The binder covered a mixed surface on the flagellar protein FlbD: its N-terminal methionine, the adjoining strands with backbone available for hydrogen bonding, and a largely hydrophobic helical face bordered by acidic residues. All structures and binding outcomes described here were computed, with no experimental measurements behind them.

Target sequence: MIAVTRRNGTCFALNPDLIERVEATPDTVITLVGGTRYVVTESVEQVVAEVRDFRAAVISAADFVQHSPSQRAGLHAVRDSDI

Starting binder, a 126-residue nanobody: EVQLVESGGGLVQPGGSLRLSCAASGRTSGLAIMAWFRQAPGQEREFVAGILILPQRTLYADSVRGRFTNSRDNSKNTLYLQMNSLRAEDTAVYYCAAVDMPPEVNIGNENDYAYWGQGTLVTVSS

A model of the two together, with the target as the first chain:
């Protein structure tokens, strides 16, 4: 999930897979696919960066599982176990 | 179904330190947020610290920022709260909470969390 802040300072997390669009009018408004709208203090650029970082982290986590099936459980041929 | 078990509570003097642990078990792979809440006697339960699991990002209540450190061991599904510079007002039952990936979560709102531990008591007294 990504973290965003409402204008009143309340912090909340959004599922970025449900974001339909992000626009400035002039405040940043996040619209979910269900039509729910959030006015946030982050810029459009900041929200885009958070979504990109989330998706990059998902790809990295998926790649790590493919290439390290034990997930550091101790079957490594490298310098030693990382138990 | 996710089970959360807190540990590490106890009696400590003002200015002291404690480390709380929350072990998560069951269907933990879908968890998106883990958090600590606390409830002092006669008070409502309040947010202390939270962690977004992916990418990892920590969030703190203003009252604990700079004194408490929230962290997670990804390999053990264990959430930690390192509490430093403890004060009498930190005396509470500390609860671990978690939620999967709903459309939105108000991070400070206990009603948005699906899974709860039984709590661990922290007493700060001289």
């Amino acid at each position: 999930m990504i973290a965003v802040t409402r204008r009143n300072g309340t912090c909340f997390a959004l599922n970025p897979d449900l974001i339909e669009r992000v626009e400035a009018t002039p405040d940043t408004v996040i619209t979910l696919v269900g039509g729910t709208r959030y006015v946030v203090t982050e810029s459009v650029e900041q929200v885009v960066a958070e979504v990109r970082d989330f998706r990059a982290a998902v790809i990295s986590a998926a790649d790590f599982v493919q290439h390290s099936p034990s997930q550091r459980a101790g079957l490594h041929a490298v310098r030693d176990s990382d138990i | 179904e996710v089970q959360l078990v807190e540990s590490g509570g106890g009696l400590v003097q003002p200015g002291g330190s404690l480390r709380l642990s929350c072990a998560a078990s069951g269907r933990t792979s879908g968890l998106a947020i883990m958090a600590w809440f606390r409830q002092a006697p006669g008070q409502e339960r309040e947010f202390v610290a939270g962690i977004l699991i992916l990418p990892q990002r920590t969030l703190y209540a203003d009252s604990v920022r700079g004194r408490f450190t929230n962290s997670r061991d990804n390999s053990k599904n264990t959430l930690y709260l390192q509490m430093n510079s403890l004060r009498a007002e930190d005396t509470a039952v500390y609860y671990c909470a978690a939620v999967d990936m709903p459309p939105e979560v108000n991070i400070g709102n206990e009603n948005d969390y699906a899974y709860w531990g039984q709590g661990t008591l922290v007493t700060v007294s001289s």

Numbering runs sequentially along each chain and follows no antibody scheme. Of the nanobody's binding loops, CDR1 rested against target Met1, CDR2 spanned target Ile2, Ala3 and the helix from Glu50 to Val58, and CDR3 paired its backbone with target Cys11, Ala13 and Asn15. Each design was made from, and compared with, the best one so far, called the template.

## Design 1: Pro103Ile

Versus the starting template, Pro103Ile was predicted to bind far worse. Like proline, isoleucine at this CDR3 position made a backbone hydrogen bond to target Asn15 and lay against target Leu18. The losses came elsewhere: binder Ala32 and Ile33 left target Met1, and binder Met101 left target Asn15. Proline's rigid ring may have held the loop in a shape that supported those contacts.

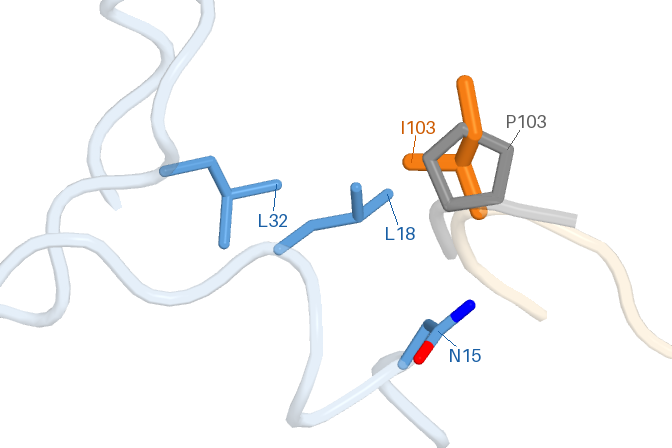
Pro103Ile, with the old side chain in gray, the new one in orange and target Asn15, Leu18 and Leu32 in blue. Throughout, dashed lines are the polar contacts of just the one model drawn; the text follows the consensus of the predictions, so the two can differ.

## Design 2: Ile107Leu

For Ile107Leu, predicted binding was about steady. Leucine kept the CDR3 backbone bond to target Cys11 and still rested on that residue, but gave up isoleucine's contacts with target Phe12 and Ala13. Those appeared dispensable when a similar hydrophobic residue preserved the backbone pairing. The mutation was not carried forward.

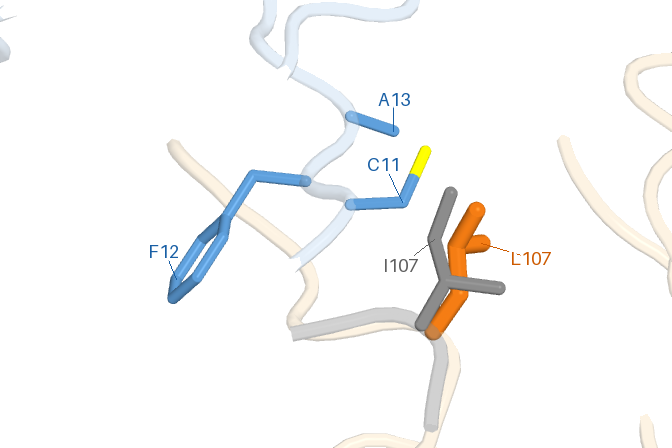
Ile107Leu beside target Cys11, Phe12 and Ala13.

## Design 3: Pro103Met + Ile107Arg

In the modelled complex, Pro103Met + Ile107Arg was a strongly affinity-reducing change. Both original residues had bonded to the target's backbone, whereas the variant could not be placed reliably. Losing proline's rigidity or bringing a charge against target Cys11, Phe12 and Ala13 could each have been responsible.

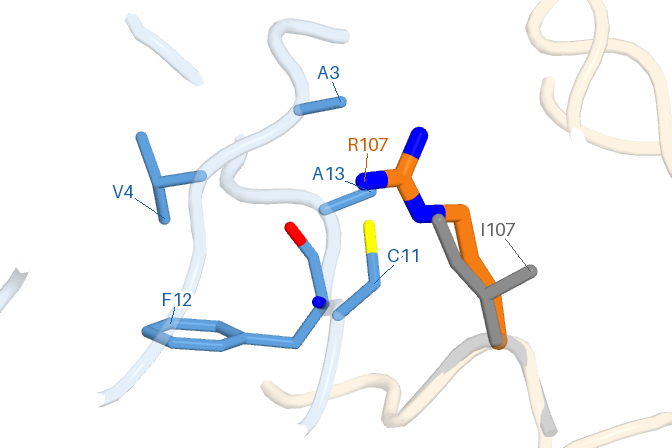
Ile107Arg, laid onto the template's pose, with target Ala3, Val4, Cys11, Phe12 and Ala13.

## Design 4: Pro102Tyr + Gly108Met

The prediction for Pro102Tyr + Gly108Met was reduced affinity. In CDR3, proline had rested against target Met1, while tyrosine only grazed Met1 and Asn15. Methionine brushed target Cys11 from a position that had made no stable contact. Binder Leu54 gained a backbone hydrogen bond to target Met1, but neither large side chain found a snug fit, and their effects could not be separated.

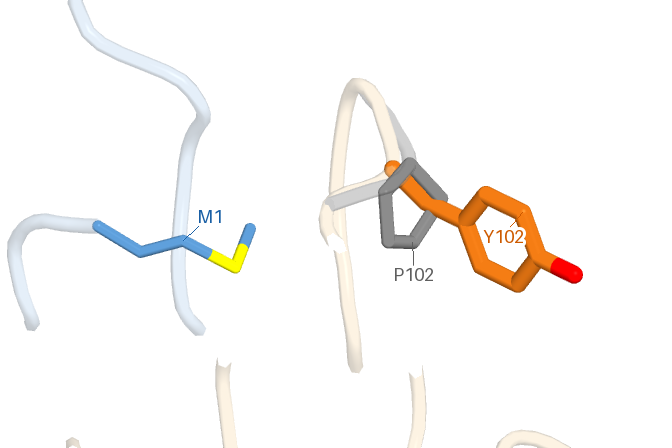
Pro102Tyr near target Met1.

## Design 5: Ala32Leu + Asp100Ala

Introducing Ala32Leu + Asp100Ala lowered computed binding sharply. Binder Ala32 in CDR1 had sat against target Met1, which Asp100 in CDR3 only skimmed, and the variant had no dependable binding geometry. Crowding by leucine was one plausible cause, and a change in loop shape without the aspartate was another.

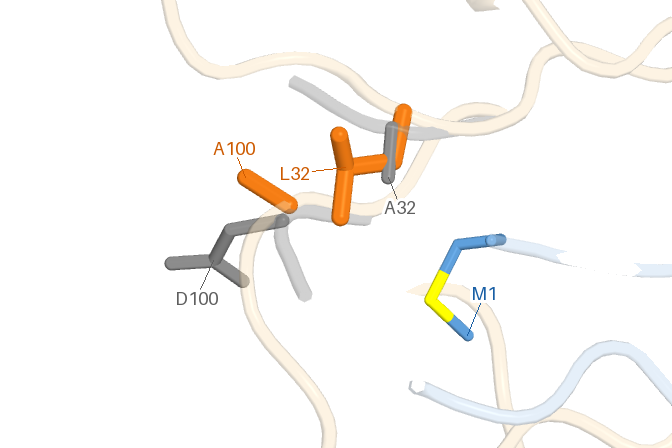
Ala32Leu + Asp100Ala around target Met1.

## Design 6: Ala32Leu

When it came to Ala32Leu alone, predicted binding got far worse. The binder's placement was again uncertain, so leucine was enough to do the damage without Asp100Ala. The space beside target Met1 probably accommodated alanine's methyl group but little more.

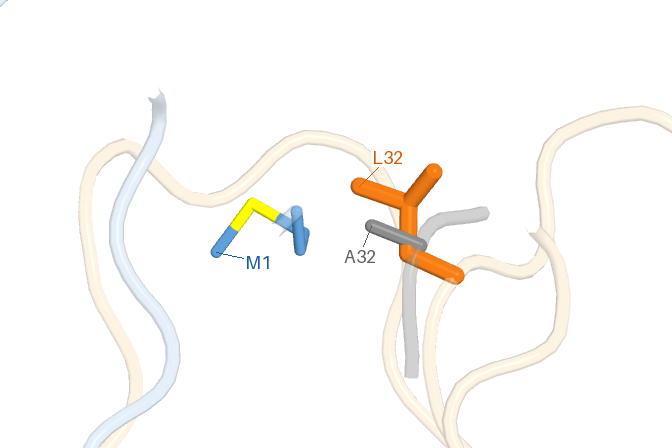
Ala32Leu next to target Met1.

## Design 7: Glu104Trp + Val105Phe

Against the template, Glu104Trp + Val105Phe was expected to bind far worse. Binder Glu104 had hydrogen-bonded to target Tyr38, while Val105 had touched target Met1 and paired with the backbone of target Ala13. No trustworthy arrangement emerged for the variant. Aromatic bulk in the middle of CDR3 may have obstructed the pairing, though neither mutation was tested alone.

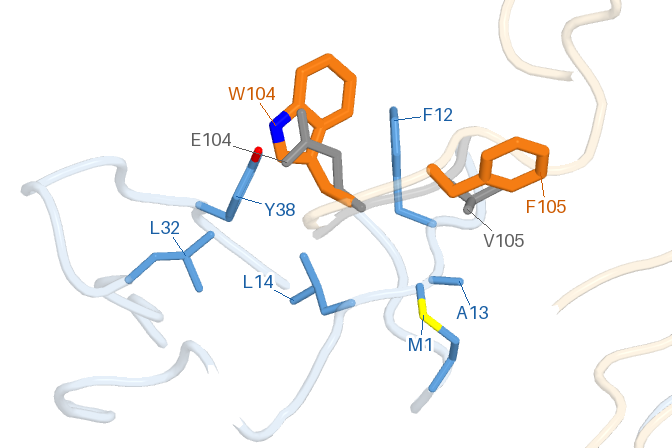
Glu104Trp + Val105Phe among target Met1, Phe12, Ala13, Leu14 and Tyr38.

## Design 8: Arg57His

For Arg57His, computed binding stayed roughly level. The CDR2 arginine had formed a salt bridge with target Glu50 and a hydrogen bond to the backbone of target Ala3. Histidine lost both and scarcely reached Ala3, while binder Leu54 picked up target Ala61. Either that gain compensated or the polar contacts were worth little, as is common where water competes for them. The template kept arginine.

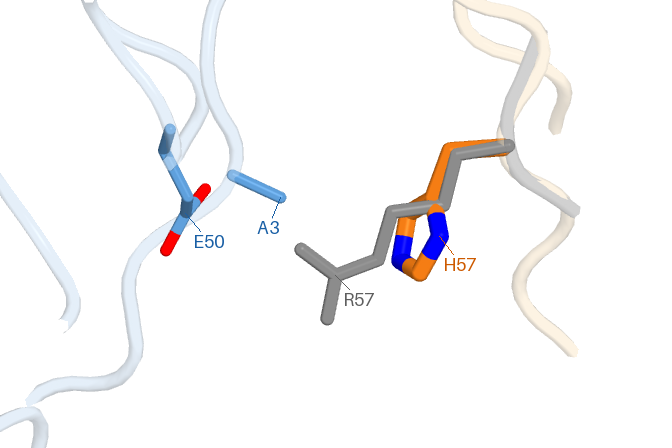
Arg57His with target Ala3 and Glu50.

## Design 9: Leu59Phe + Pro103Asp

The Leu59Phe + Pro103Asp variant was modelled as affinity-reducing. Phenylalanine in CDR2 reached target Ala3 as well as Cys11, and aspartate retained proline's contacts with target Asn15 and Leu18. However, binder Leu52, Pro55 and Met101 lost their hold on target Ala3, Asp53 and Asn15, respectively. This echoed the indirect losses with Pro103Ile, although phenylalanine could also have contributed.

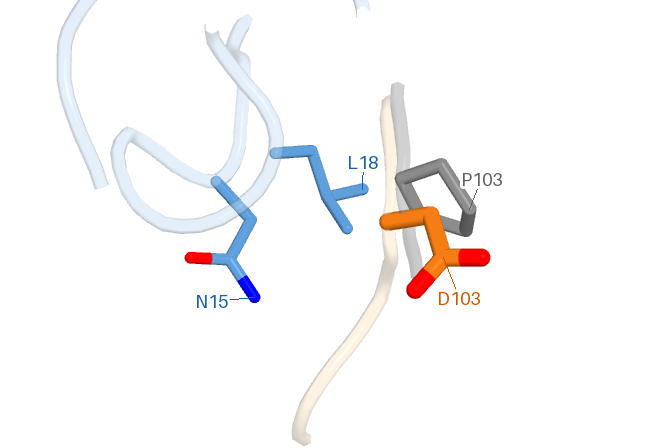
Pro103Asp beside target Asn15 and Leu18.

## Design 10: Asn106Tyr

The computed verdict on Asn106Tyr was lower affinity. The CDR3 asparagine had only brushed target Thr10, Cys11 and Phe12, whereas tyrosine lay against target Arg6 and Phe12 and hydrogen-bonded to Arg6. These richer contacts did not explain the decline.

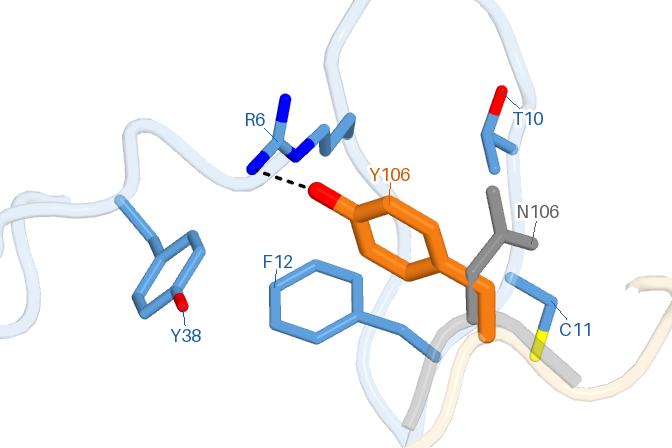
Asn106Tyr among target Arg6, Thr10, Cys11, Phe12 and Tyr38.

## Design 11: Val105Ile

Introducing Val105Ile was predicted to lower binding. Isoleucine preserved valine's contact with target Met1 and its backbone bond to target Ala13, and also pressed against Ala13. Since even one added carbon was unfavorable, valine may already have filled the available space.

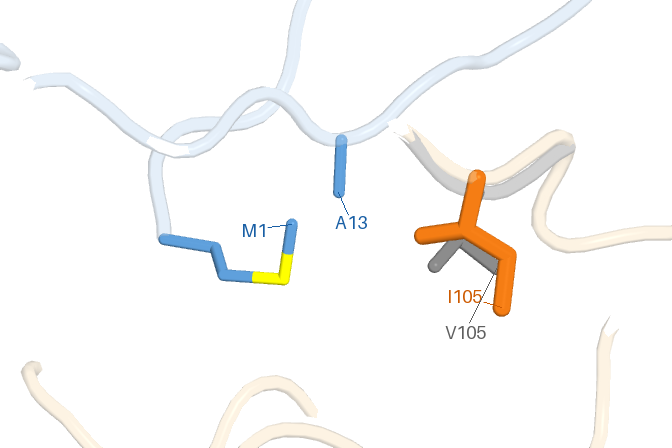
Val105Ile with target Met1 and Ala13.

## Design 12: Val105Ile + Asn106Phe

With Val105Ile + Asn106Phe, modelled binding got much worse. Isoleucine behaved as before, and phenylalanine replaced asparagine's light contacts by settling against target Arg6 and Phe12, without tyrosine's hydrogen bond. The drop exceeded that for Val105Ile alone, again suggesting that an aromatic ring suited binder position 106 poorly.

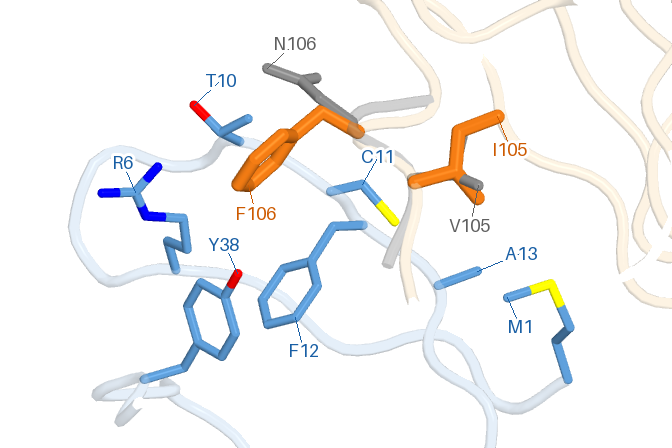
Val105Ile + Asn106Phe near target Met1, Arg6, Phe12 and Ala13.

## Design 13: Gln56Gly + Pro102Ser

Versus the template, Gln56Gly + Pro102Ser was predicted to bind better. Neither residue at CDR2 position 56 made a lasting target contact, and serine only skimmed target Met1 and Asn15 where proline had rested on Met1.

The gains lay elsewhere in CDR2. Binder Leu54 acquired a backbone hydrogen bond to target Met1 and contact with target Phe54, and binder Leu59 reached target Ala3, while binder Pro55 left target Phe54 and Ala57. Glycine's flexibility or the removal of proline may have let the loops resettle. The new bond was no guarantee in itself, having also appeared in design 4. This design became the template.

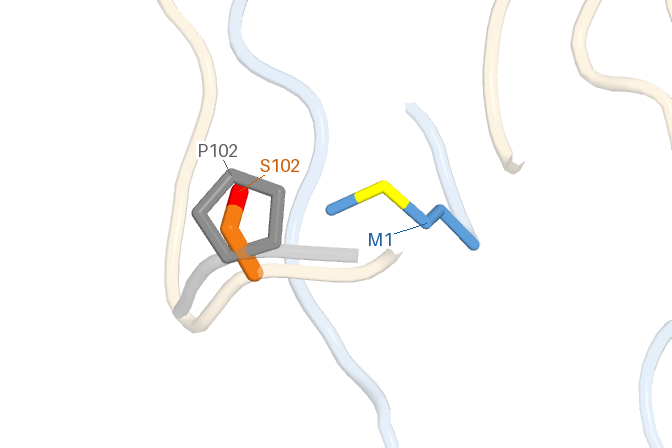
Pro102Ser near target Met1.

## Design 14: Val105Trp + Asn106Asp

For Val105Trp + Asn106Asp, expected binding was far lower. In the new template, binder Val105 engaged target Met1 and Ala13, and binder Asn106 lay against target Phe12. The variant found no convincing position. Tryptophan's size fitted the idea of a tight space at 105, but the added negative charge could not be ruled out.

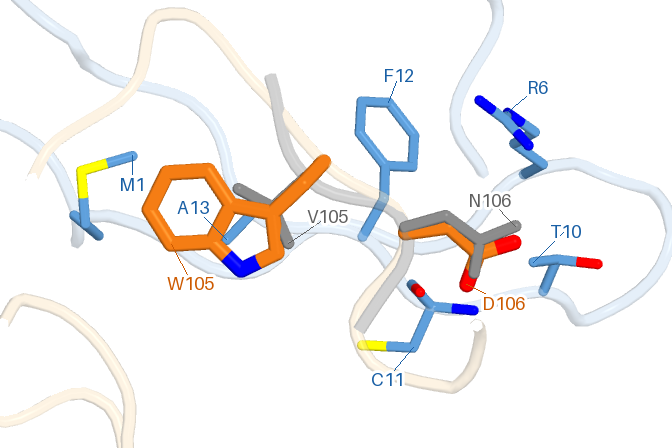
Val105Trp + Asn106Asp with target Met1, Arg6, Phe12 and Ala13.

## Design 15: Arg57Gly + Ile107Met

In the computed complex, Arg57Gly + Ile107Met was an affinity-reducing change. Glycine abandoned arginine's contacts with target Ala3 and Glu50. Methionine kept the backbone bond to target Cys11 and contact with Ala13, but no longer nestled against Cys11 or Phe12. Binder Leu59 also left target Ala3, while binder Leu52 gained target Met1. Each position had tolerated a milder substitution, so thinning both sites together may have been too much.

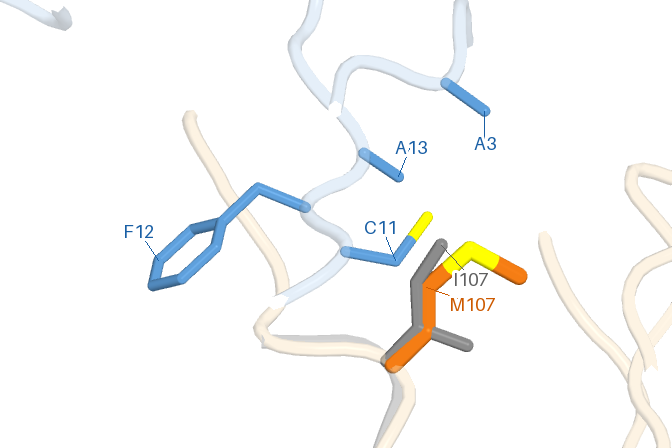
Ile107Met beside target Ala3, Cys11, Phe12 and Ala13.

## Design 16: Ser102Arg + Tyr113Trp

The prediction for Ser102Arg + Tyr113Trp was enhanced affinity. Arginine, like serine, only grazed target Met1 and Asn15, and neither aromatic residue at CDR3 position 113 touched the target consistently. Binder Arg57 and Ile107 even lost close packing with target Ala3 and Ala13, respectively. The contacts left the gain unexplained, and both mutations passed into the template.

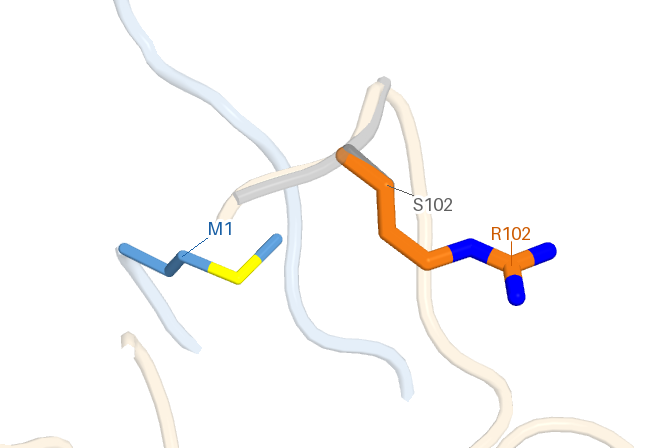
Ser102Arg near target Met1.

## Design 17: Glu104Met

Introducing Glu104Met raised predicted binding. Glutamate had leaned on target Tyr38 and hydrogen-bonded to it. Methionine gave up that bond but spread across target Phe12, Leu14 and Tyr38, and binder Asn106 gained a hydrogen bond to target Arg6. This hydrophobic patch probably suited a flexible nonpolar chain better than a carboxylate, which is costly to remove from water. The mutation joined the template.

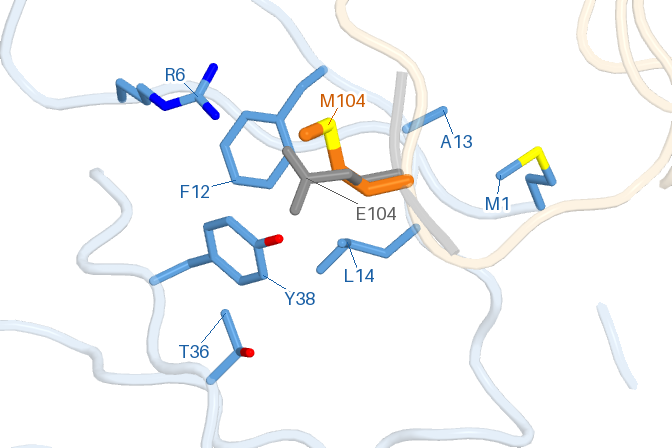
Glu104Met among target Arg6, Phe12, Leu14 and Tyr38.

## Design 18: Arg102Lys

As for Arg102Lys, modelled binding stayed about where it was. Lysine retained the positive charge and the same glancing contact with target Met1 and Asn15, suggesting that arginine's guanidinium group had no special role. The template kept arginine.

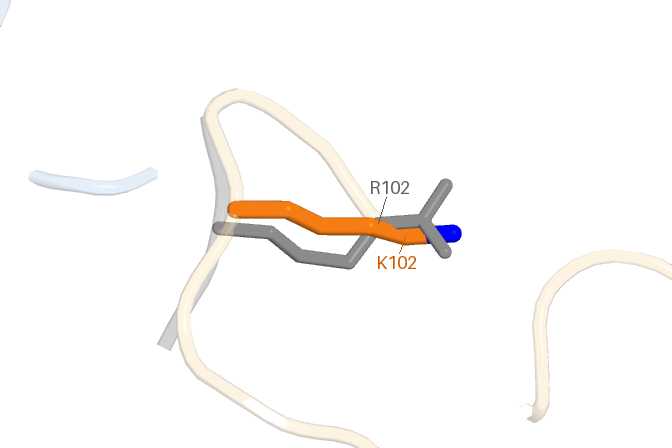
Arg102Lys, with no target residue close enough to be drawn.

## The resulting binder

Design 17 was the best overall and was predicted to bind far better than the start, with a confidently modelled interface. It carried Gln56Gly + Pro102Arg + Glu104Met + Tyr113Trp.

Final sequence: EVQLVESGGGLVQPGGSLRLSCAASGRTSGLAIMAWFRQAPGQEREFVAGILILPGRTLYADSVRGRFTNSRDNSKNTLYLQMNSLRAEDTAVYYCAAVDMRPMVNIGNENDWAYWGQGTLVTVSS

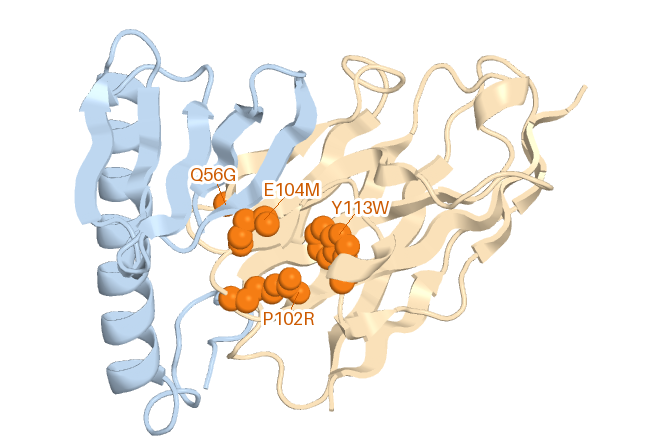
The whole final complex, with the target in pale blue, the binder in pale orange and the side chains that differ from the start as orange spheres.

The predictions favored a CDR3 whose backbone at positions 103, 105 and 107 paired with target Asn15, Ala13 and Cys11. That stretch did best with proline at 103, flexible hydrophobic methionine at 104 against target Phe12, Leu14 and Tyr38, compact valine at 105, small polar asparagine at 106, and isoleucine or leucine at 107. Binder Ala32, Ile33, Met101 and Val105 surrounded target Met1, while the CDR2 leucines at 52, 54 and 59 covered the target's N-terminal strand and helical face.

There was more latitude at binder position 57, which accepted histidine, and at 102, where lysine matched arginine. Gly56 and Trp113 were favored only as members of paired mutations. The predictions argued against enlarging binder positions 32 or 105, replacing Pro103, or putting an aromatic ring at 106, even where the larger side chain offered more contact.